# Single-residue changes in a minibinder against the Bragavirus nucleoid disruption protein

The binder covered an exposed strand edge and a neighbouring helical surface on the nucleoid disruption protein of Bragavirus (the sequence used may be only one domain). All structures were computed, and every effect on binding described here came from calculation rather than experiment.

Target sequence: MNFNKVRFNKQHVSGFSDLVVTLTRNPGSWNIDIIINSQTDENMFKPGFYFFVDKNTGEGLNVYTVGRQRVNEKFRTNYGLYTIINKIQAAKFKPAAKLKRHLSAKTEIEVYYVSMENAKYLTNKVGKQGTLFGKLAKTETDIYNNMHEVKSRIKDNYSFKYN

Starting binder, 85 residues: MIQIRYRLRNDPESLARARELLRALAAGELEPVRRVRLPAGAQLVRFRLPDGTIIFVPFDDADPDRPLAVLEPVDATEEDLDRAA

Backbone model:
Amino acid sequence: MNFNKVRFNKQHVSGFSDLVVTLTRNPGSWNIDIIINSQTDENMFKPGFYFFVDKNTGEGLNVYTVGRQRVNEKFRTNYGLYTIINKIQAAKFKPAAKLKRHLSAKTEIEVYYVSMENAKYLTNKVGKQGTLFGKLAKTETDIYNNMHEVKSRIKDNYSFKYN
Amino acid sequence: MIQIRYRLRNDPESLARARELLRALAAGELEPVRRVRLPAGAQLVRFRLPDGTIIFVPFDDADPDRPLAVLEPVDATEEDLDRAA
């Protein structure tokens, strides 16, 4: 009854995503190298969804939201994809450590950006399309809350290796 | 399309050096090679170090004492970096 989830693959977003970076690691180095696509590098800071996939297989490893939350001046805003990559480099928490270990000598990770608008194609499988995306957000808090609800619905439809 | 490989550094020594460069930039004590305004108040600043190497430092204008990371180009010439900019 509960096999509604599909293993995420980069092909699920091939028509409406942008490759923004590739993560790699030199043999013998603990540091991550990033390959930035100059034609899409501005997407590293756009509000939206960042899908981390194995470069060779396209297998979905994880998905992150990137957005600004300015609930008030006391909270740090998300500084785009760099914050996520910095967490992977530090490898302090289990999901980030798994992503860093995924970067073996022969394994790279691609990061695909999907906009808030295009994320609807990942939720239409089981959800109410107009309820989440047909409504204009009135505040940055509304946008932030919508992003996390959309991410939750994506994870209802798709499984990721290091969820 | 132009793709530039960067090594990401976030060790304490690299971040401390980045903070010093950002402080000097804010004080007008050095001139960056390039400064790009990014969405959400982030900036990406390209510095030339005394040994001639180029680094990029992404940071938030509201918190220049906490740079996000240091990006060191790998196998890229300055011409390559200019074309990618």
């Amino acid at each position: 009854m509960n096999f509604n989830k599909v293993r995420f693959n980069k092909q699920h977003v091939s028509g409406f995503s942008d490759l923004v970076v590739t993560l790699t690691r030199n043999p013998g180095s603990w540091n991550i190298d990033i390959i930035i696509n100059s034609q899409t590098d501005e997407n590293m800071f756009k509000p939206g969804f960042y899908f981390f996939v194995d470069k060779n297989t396209g297998e979905g490893l994880n998905v992150y939201t990137v957005g600004r939350q300015r609930v008030n001046e006391k909270f740090r805003t998300n500084y785009g994809l760099y914050t996520i990559i910095n967490k992977i480099q530090a490898a302090k928490f289990k999901p980030a450590a798994k992503l860093k270990r995924h970067l073996s000598a022969k394994t790279e990770i691609e990061v695909y950006y999907v906009s808030m608008e295009n994320a609807k194609y990942l939720t239409n499988k089981v959800g109410k399309q107009g309820t989440l995306f047909g409504k204009l957000a009135k505040t940055e808090t509304d946008i932030y809350n919508n992003m996390h609800e959309v991410k939750s619905r994506i994870k209802d439809n798709y499984s990721f290796k290091y969820n | 399309m132009i793709q530039i490989r960067y090594r990401l550094r976030n060790d304490p020594e690299s971040l401390a050096r980045a903070r010093e460069l950002l402080r000097a930039l804010a004080a007008g004590e050095l001139e960056p090679v390039r400064r790009v305004r990014l969405p959400a108040g982030a900036q990406l600043v390209r510095f030339r170090l005394p040994d001639g190497t180029i680094i990029f430092v992404p940071f938030d204008d509201a918190d220049p004492d906490r740079p996000l990371a240091v990006l060191e180009p790998v196998d890229a010439t300055e011409e390559d970096l200019d074309r990618a900019a």

At the start, the binder's first strand paired with the target strand running from I32 to I36, where the binder's R5 and R7 formed salt bridges with target D33. Other binder residues lay against the target's aromatic F45, Y79 and Y82. Each trial made one change to the template, meaning the best design up to that point, and was compared with it.

## Trial 1: R9F

R9F, in the binder's first strand, produced a large increase in predicted affinity. The arginine had made no stable contact with the target, whereas the phenylalanine packed against target N31. The binder's L8 gained a backbone hydrogen bond to N31, although its I4 lost backbone pairing with target I36. A flat, rigid ring probably settled against the asparagine more readily than a flexible, charged chain. This design became the template.

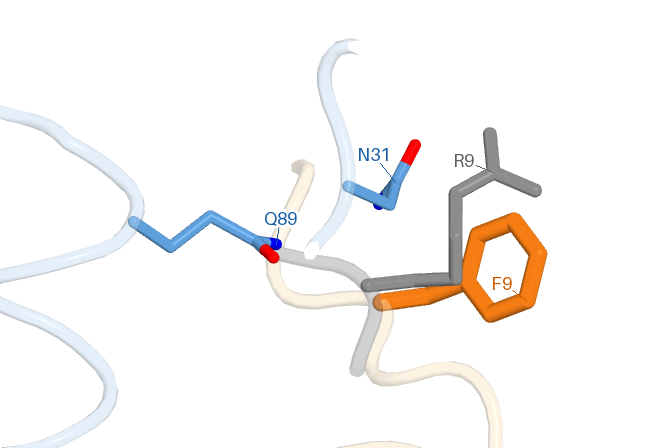
R9F near target N31 and Q89, with the old side chain in gray, the new one in orange and target residues in blue. These views use one predicted model apiece and draw its polar contacts as dashes; the text follows the consensus of the predictions, so the two can differ.

## Trial 2: P58F

With P58F, in the fourth strand, the binder ranked far lower. Proline had rested against target Y82, and phenylalanine touched both Y82 and F45. However, the binder shifted, and its first strand lost the hydrogen bonds from R5 to target T24 and from L8 to target N31. The bulkier ring may have displaced the binder, outweighing the added packing.

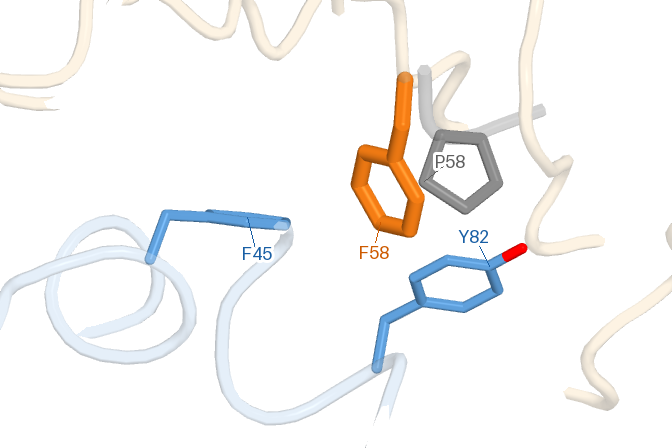
P58F with target F45 and Y82.

## Trial 3: M1R

Changing the binder's first residue, M1R, was expected to hurt binding. Methionine had only grazed target S38 and Q39, and arginine was similarly marginal beside N37 and Q39, so the new charge found no partner. Elsewhere, binder L68 lost contact with target F45. These small differences did not clearly explain the result.

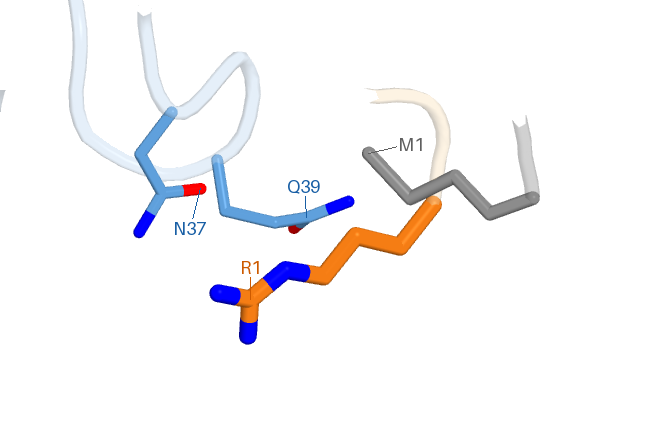
M1R near target N37 and Q39, with the old binder superimposed on the new pose.

## Trial 4: V74F

Predicted affinity fell sharply with the loop change V74F. Valine had made only glancing contact with target D33, while phenylalanine packed against it. The binder's R5 lost its own packing on D33 and its hydrogen bonds to target T24 and N26. The nonpolar ring probably crowded an acidic site better served by arginine.

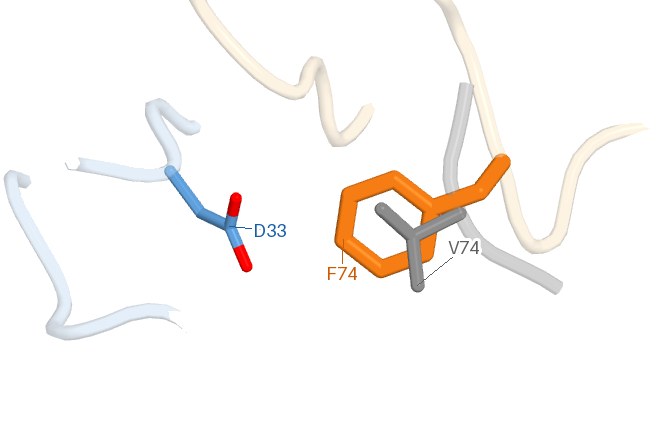
V74F beside target D33.

## Trial 5: I55L

The conservative change I55L, in the fourth strand, ranked lower. Neither side chain made lasting contact with the target, though binder L68 again came away from target F45. The contacts offered little explanation, but leucine generally favors strands less than isoleucine does, so the effect may have arisen within the binder.

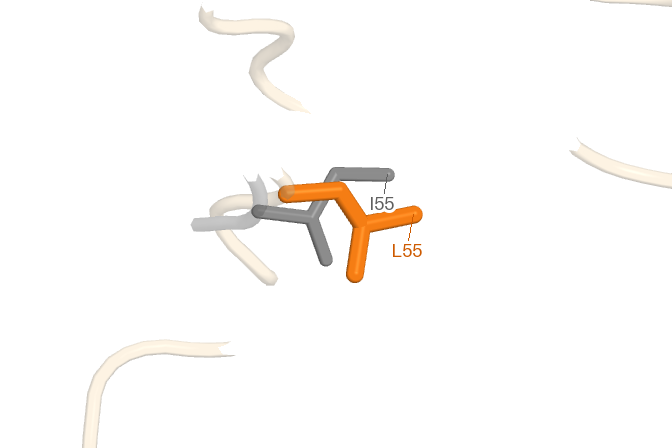
I55L, with no target residue close enough to be drawn.

## Trial 6: N10K

N10K, in the loop after the first strand, was expected to hurt binding considerably. Asparagine had packed against target N86, and lysine kept that contact while adding a hydrogen bond. Yet the binder moved, separating its R5 from target T24 and N26 and its R7 from target N31. Accommodating the longer side chain apparently cost more than the new bond returned.

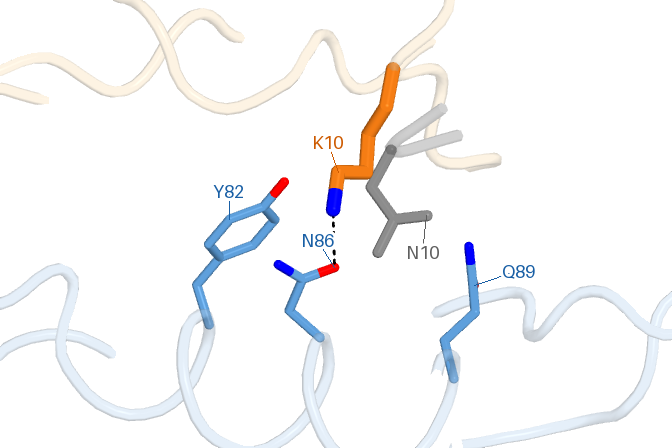
N10K with target Y82, N86 and Q89.

## Trial 7: R5Q

Predicted affinity decreased when the first strand received R5Q. Arginine had formed a salt bridge with target D33 and hydrogen bonds to T24 and N26. Glutamine still hydrogen-bonded to D33 and packed against D33 and I35, but made neither of the other bonds. A shorter, neutral side chain seemed only a partial substitute for arginine's charge and reach.

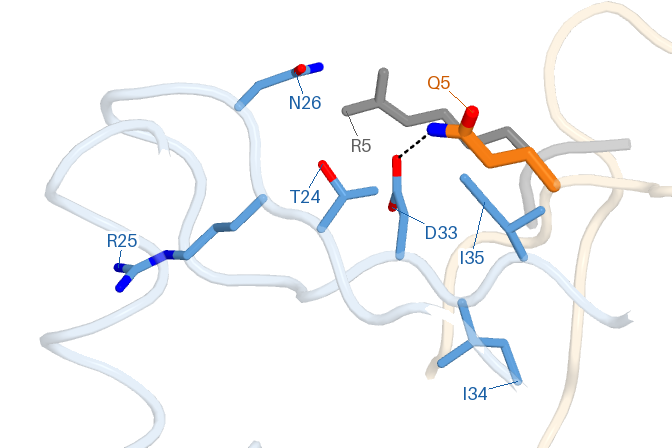
R5Q beside target T24, N26, D33 and I35.

## Trial 8: P58I

A large drop in rank followed P58I. Like phenylalanine before it, isoleucine extended the contact at this position from target Y82 to F45, and the binder shifted. The binder's R5 again lost target T24, and its L8 lost the bond to N31. The shared pattern suggested that added hydrophobic bulk here disturbed the first strand's placement.

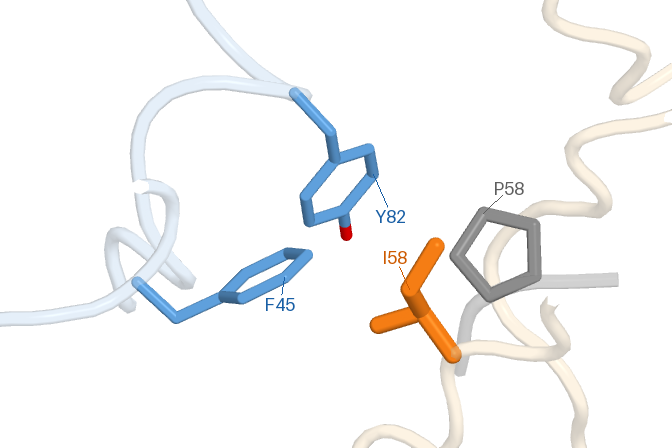
P58I with target F45 and Y82.

## Trial 9: R7N

R7N, in the first strand, greatly decreased predicted affinity. Arginine had packed against target N31 and D33 and formed a salt bridge with D33. The asparagine variant could not be placed reliably on the target, so its contacts were unknown. Losing a long, positive side chain beside that aspartate plausibly removed an anchor.

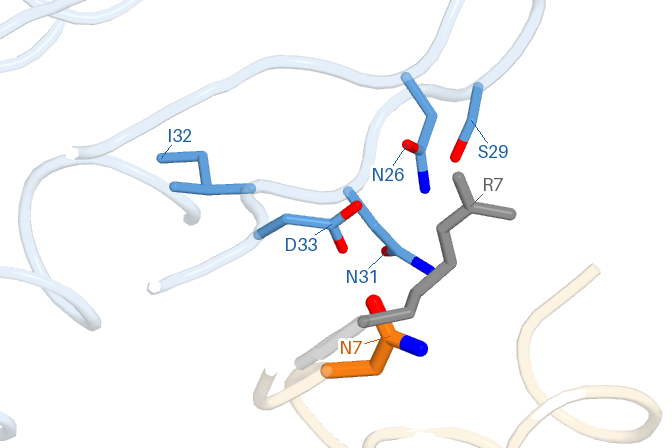
R7N near target N26, N31 and D33.

## Trial 10: F9W

The design carrying F9W ranked below the template. Tryptophan packed against target N31 as phenylalanine had, and binder I4 even regained its backbone pairing with target I36. The contacts therefore did not account for the decrease, although the larger ring may have fitted less well.

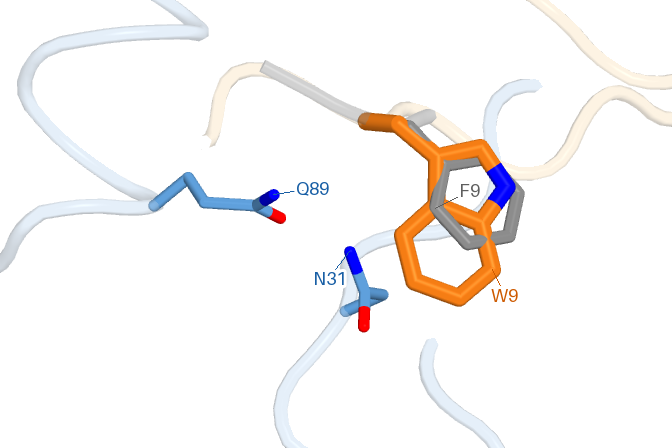
F9W near target N31 and Q89.

## Trial 11: L8Q

L8Q was expected to hurt binding severely. This first-strand leucine had packed against target Q89 while its backbone hydrogen-bonded to N31 and I32. Glutamine lost all of these contacts and lay against target I34 instead, and the binder's R7 lost packing on N31 and D33. A nonpolar side chain probably helped hold this end of the strand in position for backbone pairing.

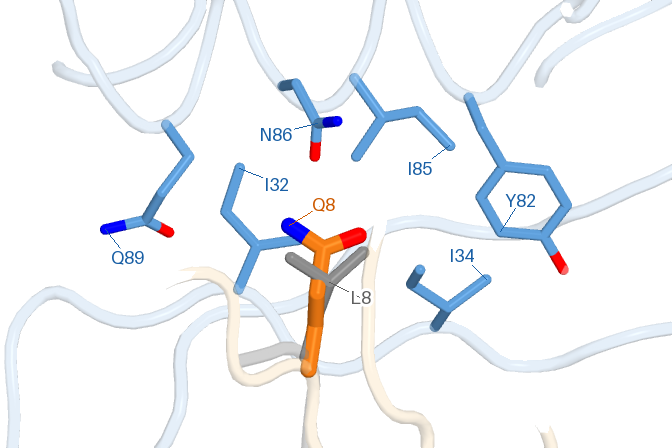
L8Q among target I32, I34, Y82, I85, N86 and Q89.

## Trial 12: P58R

Predicted affinity decreased with P58R, though less than with phenylalanine or isoleucine. Arginine kept proline's packing on target Y82 and added a hydrogen bond to it, but binder R5 lost its bond to target N26 and binder L71 lost contact with target I34. Its flexibility may have made arginine easier to accommodate, without matching the compact proline.

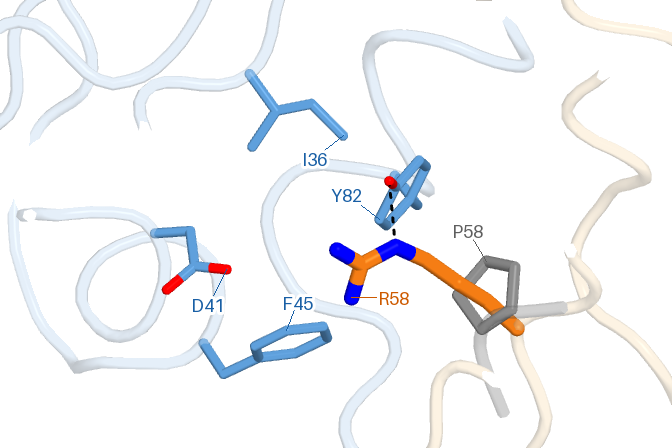
P58R with target I36, D41, F45 and Y82.

## Trial 13: F9M

F9M lowered the binder's rank. Methionine only brushed target N31, where phenylalanine had packed, and the backbone hydrogen bond from binder L8 to N31 disappeared. Together with the arginine and tryptophan results, this suggested that the position suited a rigid ring of moderate size.

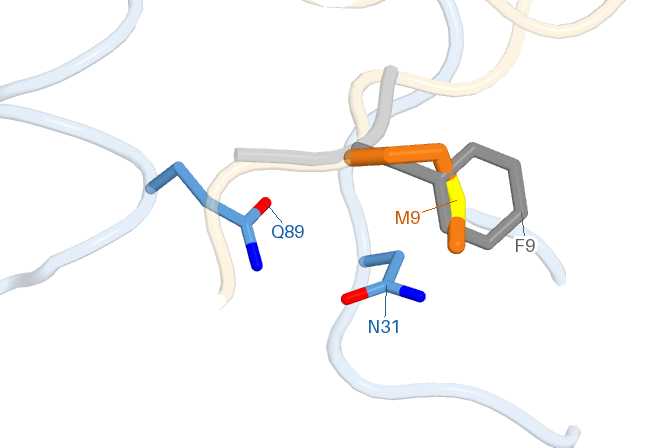
F9M near target N31 and Q89.

## Trial 14: R66K

The loop change R66K left predicted affinity essentially unchanged. Arginine had packed against target Y79, while lysine made only faint contact, implying that this packing contributed little. The template kept R66.

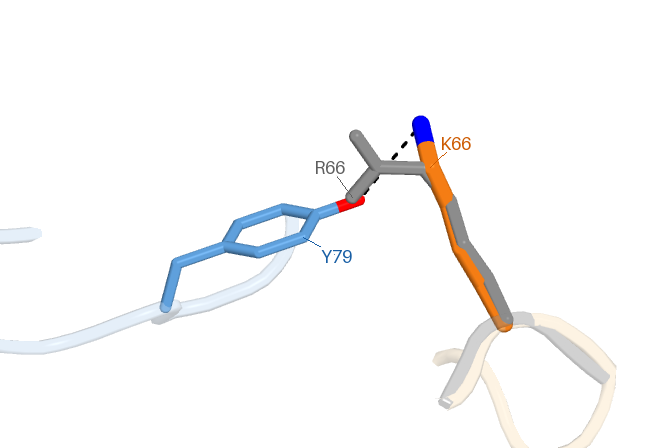
R66K beside target Y79.

## Trial 15: V36R

V36R, in the second strand, was expected to help binding. Valine had no persistent target contact, whereas arginine formed salt bridges with D41 and E42 on a target helix. The binder's I2 also gained backbone hydrogen bonds with target S38, while its R5 lost the bond to target T24. Because the S38 bonds had also appeared in lower-ranked designs, the new charge pairing was the likelier cause. This design, carrying R9F and V36R, became the template.

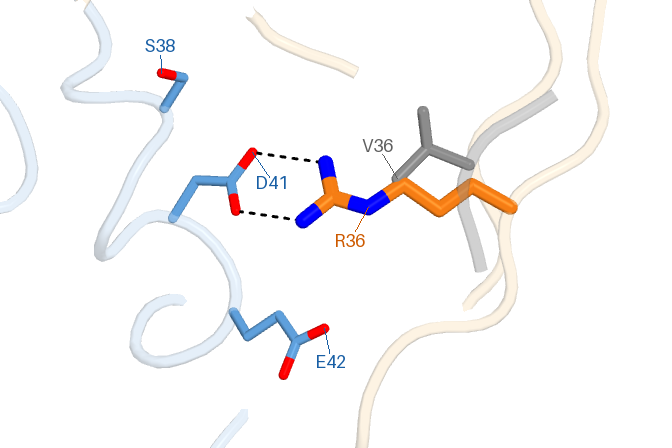
V36R with target S38, D41 and E42.

## Trial 16: Y6I

With Y6I, in the middle of the first strand, the design ranked far lower. Tyrosine had packed against target I36 while its backbone paired with I34. No dependable binding arrangement was predicted for the isoleucine variant. Although isoleucine suits strands, it may have been too small to replace the ring's packing against the target or within the binder.

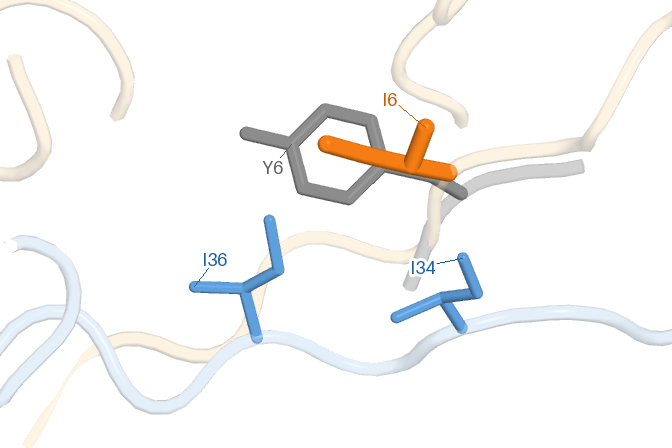
Y6I beside target I34 and I36.

## Trial 17: P58F

P58F, now on the template containing R36, decreased predicted affinity, though less steeply than before. Phenylalanine kept proline's contact with target Y82 and added Y79 rather than F45. Binder L8 moved from target Y82 to I34 and Q89, and binder N10 traded its packing and hydrogen bond at target N86 for a bond to that residue's backbone. Extra bulk again appeared to unsettle neighbouring contacts, and P58 was retained.

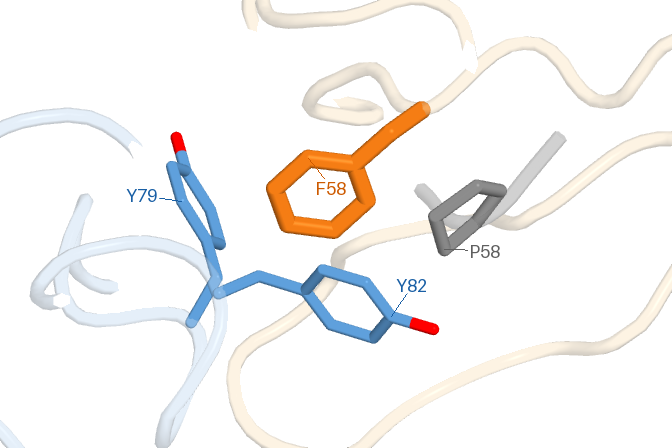
P58F with target Y79 and Y82.

## The resulting design

The best design overall carried R9F and V36R. It ranked far above the starting binder, and its interface was predicted with confidence.

Final binder: MIQIRYRLFNDPESLARARELLRALAAGELEPVRRRRLPAGAQLVRFRLPDGTIIFVPFDDADPDRPLAVLEPVDATEEDLDRAA

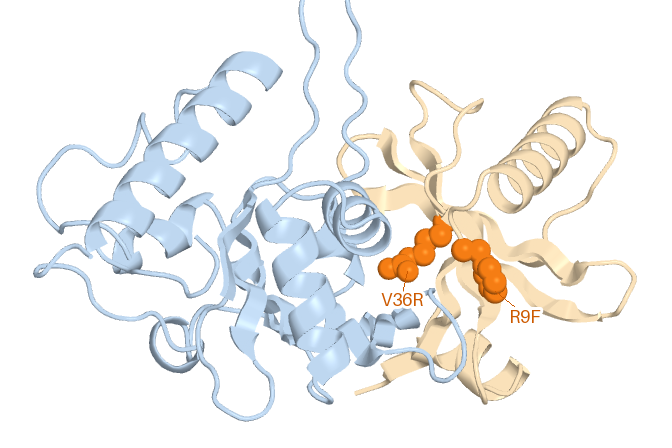
The whole final complex, with the target in pale blue, the binder in pale orange and the side chains that differ from the start as orange spheres.

## What the predictions favored for this target

The predictions favored a binder strand paired along target I32 to I36, with side chains suited to each part of that edge. These were arginines at binder positions 5 and 7 for target D33, tyrosine at 6 against I36, and nonpolar leucine at 8. Phenylalanine was the best residue tried at 9, although its packing on N31 was not a steady feature of the final model.

On the helical surface, they favored arginine at binder position 36 for the acidic D41 and E42, compact proline at 58 against Y82, and asparagine over lysine at 10 beside N86. Binder L38, P39 and A42 covered target F45, and L68 lay against Y79 and Y82, but those positions were not varied.

The predictions argued against larger side chains at binder position 58, an aromatic ring at 74 beside target D33, and neutral or polar replacements for the first strand's arginines and leucine, respectively. An added local contact often came with a lower rank when contacts along that strand were lost in exchange.